Side-chain swaps in a minibinder against bacterial TsaE

The binder covered a patch of β-strands and adjoining loops on TsaE, a bacterial tRNA threonylcarbamoyladenosine biosynthesis protein. All structures and binding outcomes here were computed, not measured.

Target sequence: METKYITNNPNQTKKLGEKFAKEILELKQRKTVVNQPRSCFLDGAFVIGLKGELGGGKTCFLQGFAKGLGVKEKILSPTFVVYKKFHVPCSMFHDFYHFDCYRIKDSKEISDLGFKEIISNPENIVAIEWSEKIKEVLPKNIKWISFYFIDKNSRAIDIF

Starting binder, a three-helix design of 72 residues: GKEMQERILEFLTSQVVQLHKEKSDVIPIEDFWELFEMIRKARKMIESGESSDPDVMALLGQIYEKLMRLGQ

The two are predicted to dock like this:
Amino acid sequence: METKYITNNPNQTKKLGEKFAKEILELKQRKTVVNQPRSCFLDGAFVIGLKGELGGGKTCFLQGFAKGLGVKEKILSPTFVVYKKFHVPCSMFHDFYHFDCYRIKDSKEISDLGFKEIISNPENIVAIEWSEKIKEVLPKNIKWISFYFIDKNSRAIDIF
Amino acid sequence: GKEMQERILEFLTSQVVQLHKEKSDVIPIEDFWELFEMIRKARKMIESGESSDPDVMALLGQIYEKLMRLGQ
């Protein structure tokens, strides 16, 4: 599993998101099938924090990611409503939540939307744009994805 | 000046992107990542205007040298 990627057009960024989603589904399935002890240190949602400049490819990546989960709805940044929920048509997860914290001024705003309940549910997968705005309420061991602008068509993406 | 430095950076960026399109299967991603980090640093230095012209040109030169070595 590579951590660093370079994409040279939006379609490549979308395909990377799709690939990443399918890898998460495979990992979730292995965790369920492999004879793992019930002592799981992460019982909550699979949480992804997306960091990077405006126009850096986060939403494009998430469109591919949602496609990889089997979500049929169109993915647009939910900036004004803060989040949107989508049904995931697979057995590994039930709901996909897409948060956009661009306009969040205080982490209390996110808490008032039931954020802690959402991230506590292991049937949820949660992607958060501008997650640094709510860092104090995030789980400690989330998956981070950083997006860097290279030029008009190219992006550097670090998944760690 | 700043305009010249921006033109050089745009040229170097386009050349690194082209090299990646042509040789990403044989040149390790770490080398491209290093080049892009140097490019991001140079862009920040140019945009801020706080770095001296010799310092900016030295970094652009380093980008060029690494690009040439990888392209051989």

Each variant was compared with the parent sequence, meaning the best design up to that point. Residues belong to the binder unless marked as the target's.

(1) Q5->L/E37->L/L60->E/M68->K probably left the binder binding more tightly. None of these positions, spread over all three helices, touched the target steadily before or after. Elsewhere, I29 reached target Y5, and W33 gained packing on target I6 and a hydrogen bond to the target Y5 backbone, while R43 lost its bond to the target I150 backbone. The benefit was presumably indirect and could not be assigned to any one swap. This variant became the parent.

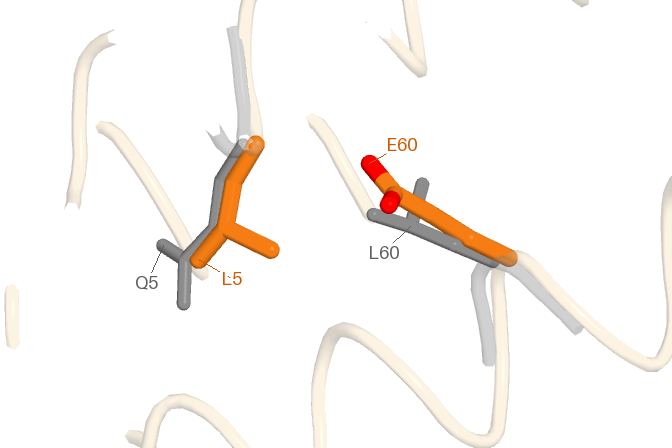
Q5->L and L60->E, with old side chains gray and new ones orange; target residues, blue in these close-ups, are too distant to appear. These views use one predicted model apiece and draw its polar contacts as dashes; the discussion ignores those that don't recur across predictions.

(2) The T13->I form was predicted to grip the target more tightly. Both side chains packed from helix 1 against target I150, but isoleucine, larger and lacking a hydroxyl, plausibly suited that nonpolar partner better. R43 regained its backbone hydrogen bond and met target F149, while W33 lost its newly acquired contacts. The swap was carried forward.

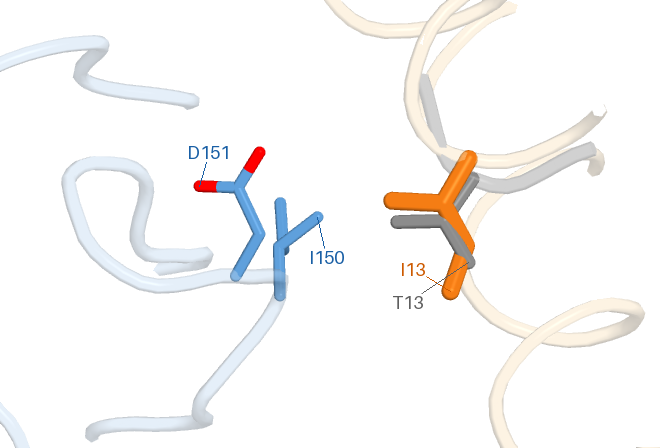
T13->I beside target I150 and D151.

(3) The H20->I/K21->T/I29->W/F36->I variant was a far weaker predicted binder than the parent, and could not be placed reliably on the target. H20 had packed on target I6 and hydrogen-bonded to target N8, which K21 also touched. I29 had lain against target K4, Y5 and I6, and F36 against target Y148, I150 and A156. The lost hydrogen bond, the bulky tryptophan or either shortened side chain could have contributed.

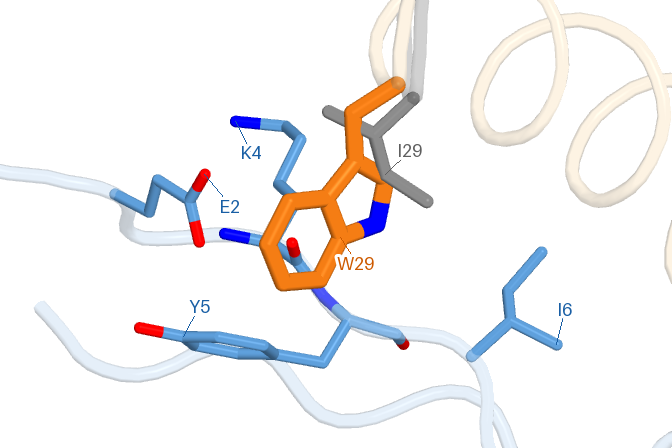
I29->W, laid onto the parent's pose, near target E2, K4, Y5 and I6.

(4) The computed effect of W33->V on binding was a large reduction, with no dependable pose. From helix 2, the tryptophan had spanned target K4, Y148, A156, I157 and D158. Valine, though also hydrophobic, was probably much too small to bridge these strands as the broad indole ring had.

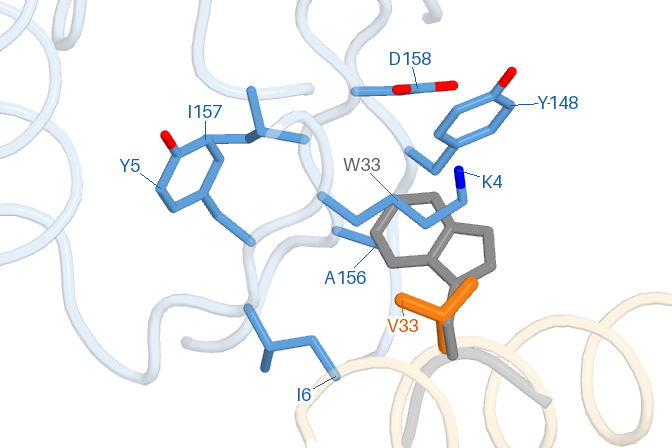
W33->V, laid onto the parent's pose, with target K4, Y148 and A156 to D158.

(5) The change was V17->A, and the predicted hold on the target was far looser. The valine, in helix 1, had only grazed target N8, I150, D151 and S154, yet alanine left the binding position uncertain. Such light contacts hardly explained the loss; valine may have filled space or supported its neighbours.

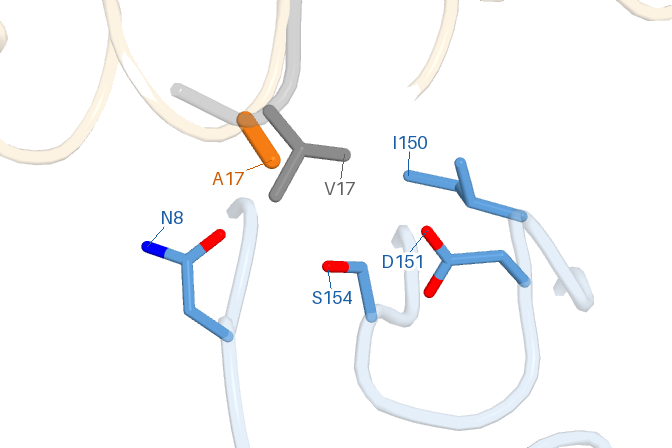
V17->A near target N8, I150, D151 and S154.

(6) F32->M probably left the binder binding about as tightly as before. The phenylalanine in helix 2 had packed on target I6, which methionine only brushed. An aromatic ring seemed dispensable here, and the parent was retained.

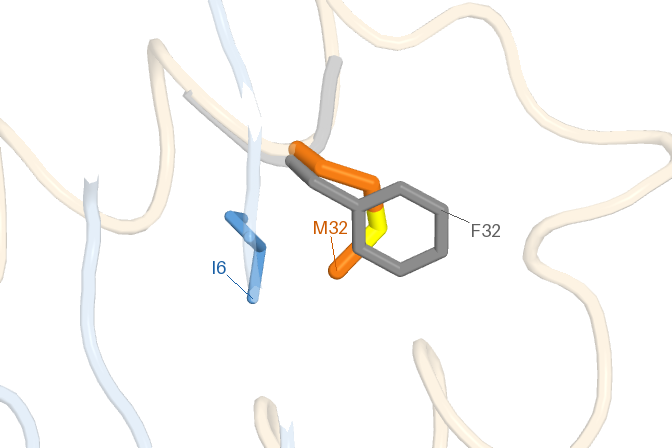
F32->M beside target I6.

(7) The K21->P/F36->L/R40->E/R43->K form was predicted to grip far less tightly, and had no credible pose. The original residues had contacted target N8 (K21), Y148, I150 and A156 (F36), Y148 (R40), and F149 and the I150 backbone (R43). Proline could have distorted helix 1, and glutamate reversed a charge near the acidic target E53, but the individual costs could not be separated.

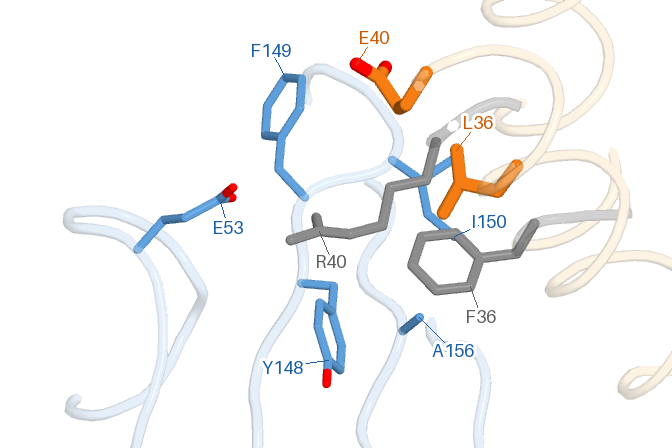
F36->L and R40->E, laid onto the parent's pose, with target E53, Y148 to I150 and A156.

(8) The R40->A variant was a much weaker binder in the prediction. Arginine had packed from helix 2 on target Y148, whereas alanine made no lasting contact. F36 also left target Y148 and A156 for I6, and I29 lost target Y5. The long arginine side chain may therefore have both covered the tyrosine and steadied the helix's position.

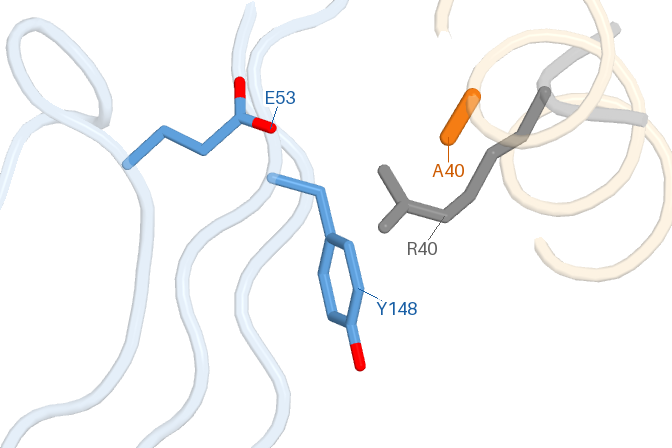
R40->A near target E53 and Y148.

(9) The modelled effect of F36->L on binding was a reduction. Leucine kept target I150 and picked up target I6, but gave up target Y148 and A156, and I29 again lost target Y5. A smaller aliphatic group apparently could not cover the same surface as the ring.

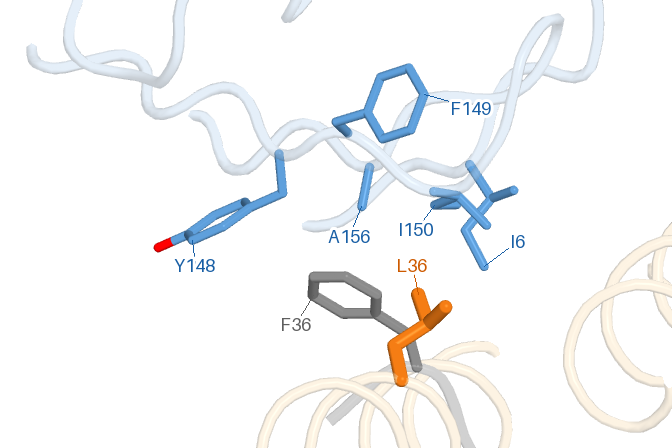
F36->L among target I6, Y148, F149, I150 and A156.

(10) With V16->F, the predicted hold on the target was far tighter. Valine had made no persistent contact, whereas phenylalanine reached from helix 1 to target I6 and I150. W33 also gained target I6, while I29 and F32 released it. The ring probably buried a hydrophobic patch beyond valine's reach. This variant became the parent.

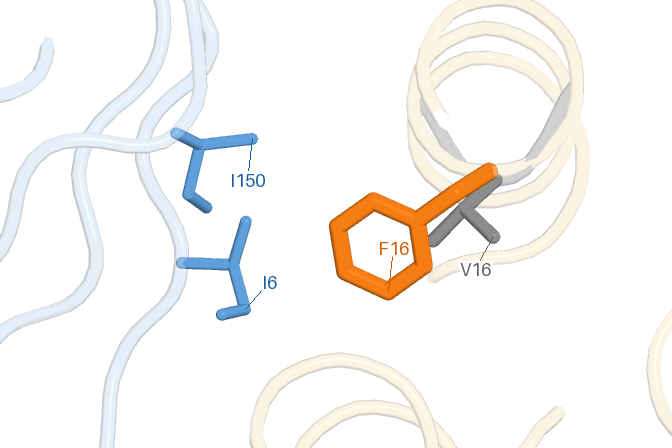
V16->F with target I6 and I150.

(11) V17->I probably left binding about as tight as in the parent. Isoleucine packed on target D151 and S154, which valine had only skimmed. Extra nonpolar bulk against these polar residues seemed to add little, although the loss with alanine suggested a minimum size. The swap was not kept.

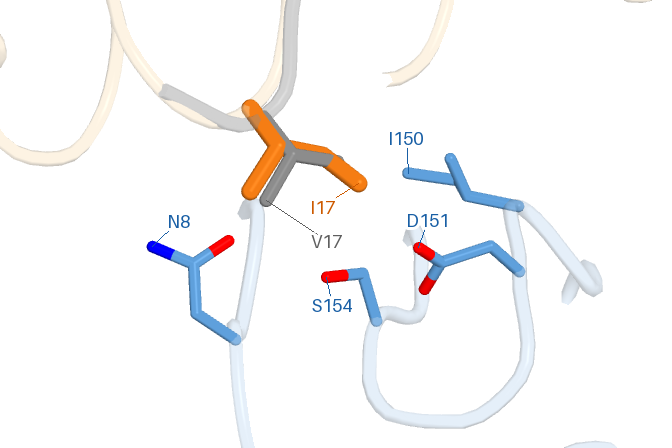
V17->I near target N8, I150, D151 and S154.

(12) The R43->L form was expected to grip far less tightly, and its placement was unreliable. From helix 2, arginine had packed on target F149 and hydrogen-bonded to the backbone of target F149 and I150. Leucine's side chain has no hydrogen-bond donor, so this strand probably lost its polar anchor.

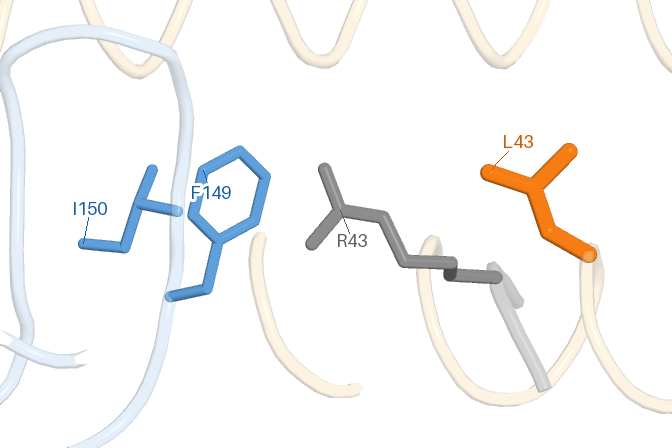
R43->L, laid onto the parent's pose, beside target F149 and I150.

(13) The F16->V/I29->V/F36->L/R43->V variant was a far weaker predicted binder than the parent. V16 and V43 made no steady contact, V29 kept target K4 but lost target Y5, and L36 retained only target I150. F32 returned to target I6, and I13 lost a contact with target D151. Each swap shortened an interface side chain, so the cost may have been shared.

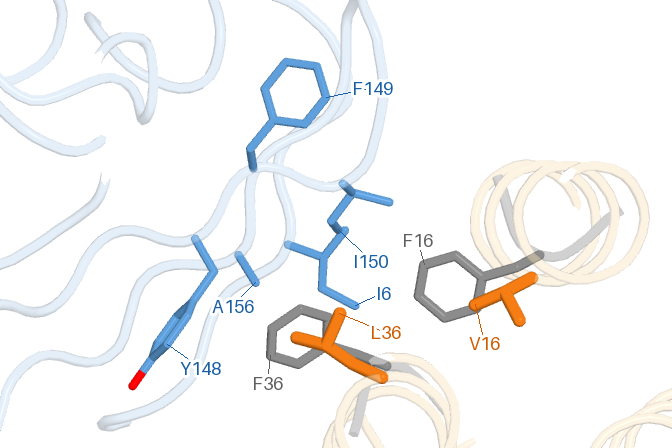
F36->L and F16->V with target I6, Y148 to I150 and A156.

(14) The computed effect of E60->L on binding was roughly neutral. Neither residue at this helix 3 position engaged the target, although I29 gained target E2 and I13 lost target D151. Since restoring leucine cost little, the glutamate may have mattered little in variant 1 as well. The parent was unchanged.

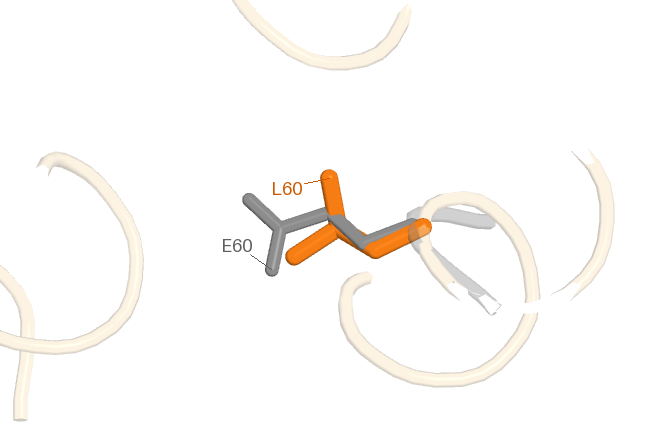
E60->L, with no target residue near enough to be drawn.

(15) The change was F16->R, and the expected hold was far looser, with no trustworthy pose. Phenylalanine had packed on target I6 and I150. Arginine had ample length but would have brought a charge against these isoleucines, suggesting that the site needed nonpolar bulk as well as reach.

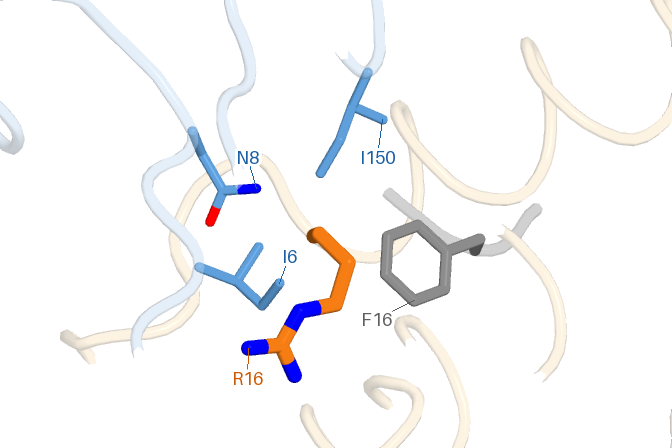
F16->R, laid onto the parent's pose, near target I6, N8 and I150.

(16) F36->R probably left the binder binding far less tightly. Arginine kept target Y148 and A156 but lost target I150, the reverse of leucine's pattern. Only phenylalanine had covered them together, and a charge in this hydrophobic site likely added a further penalty.

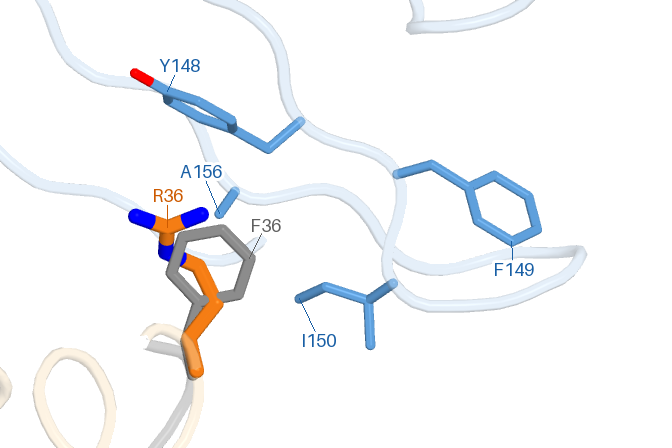
F36->R among target Y148, F149, I150 and A156.

(17) The F16->V/L37->K/P54->A/E60->L form was predicted to grip much less tightly. Positions 37, 54 and 60 stayed clear of the target, while valine lost the packing of F16 on target I6 and I150. I29 and F32 returned to target I6. Given variant 10, removal of the ring was the likeliest cause, though effects at 37 and 54 could not be excluded.

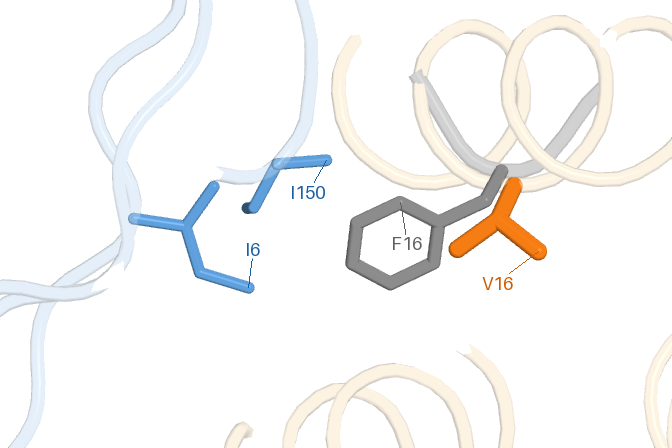
F16->V with target I6 and I150.

The best design overall was variant 10, carrying Q5->L/T13->I/V16->F/E37->L/L60->E/M68->K. It was predicted to bind far better than the start, with a confidently modelled interface.

Final binder: GKEMLERILEFLISQFVQLHKEKSDVIPIEDFWELFLMIRKARKMIESGESSDPDVMALEGQIYEKLKRLGQ

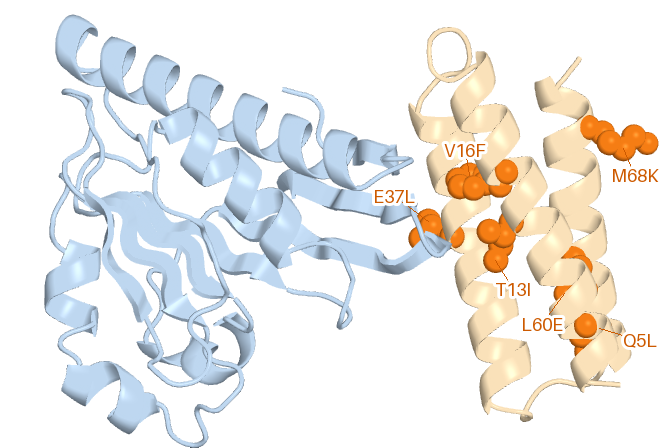
The final complex, with the target pale blue, the binder pale orange and side chains that differ from the start as orange spheres.

The predictions favored aromatic cover of the target's strands: F16 on target I6 and I150, F36 on target Y148, I150 and A156, and W33 across target K4, I6, Y148 and A156 to D158. Around these, they favored isoleucine at 13, finally resting on target D151, and valine or isoleucine at 17. Arginine was preferred at 43, for hydrogen bonds to the target backbone, and at 40, which in the final model packed on target Y148 and formed a salt bridge with target E53. H20 and K21 at target N8, and I29 at target K4 and Y5, also carried contacts but were never swapped alone. Positions 32 and 60 tolerated the alternatives tried. The predictions disfavored smaller side chains at 16, 17, 33, 36, 40 and 43, and arginine in place of the rings at 16 and 36.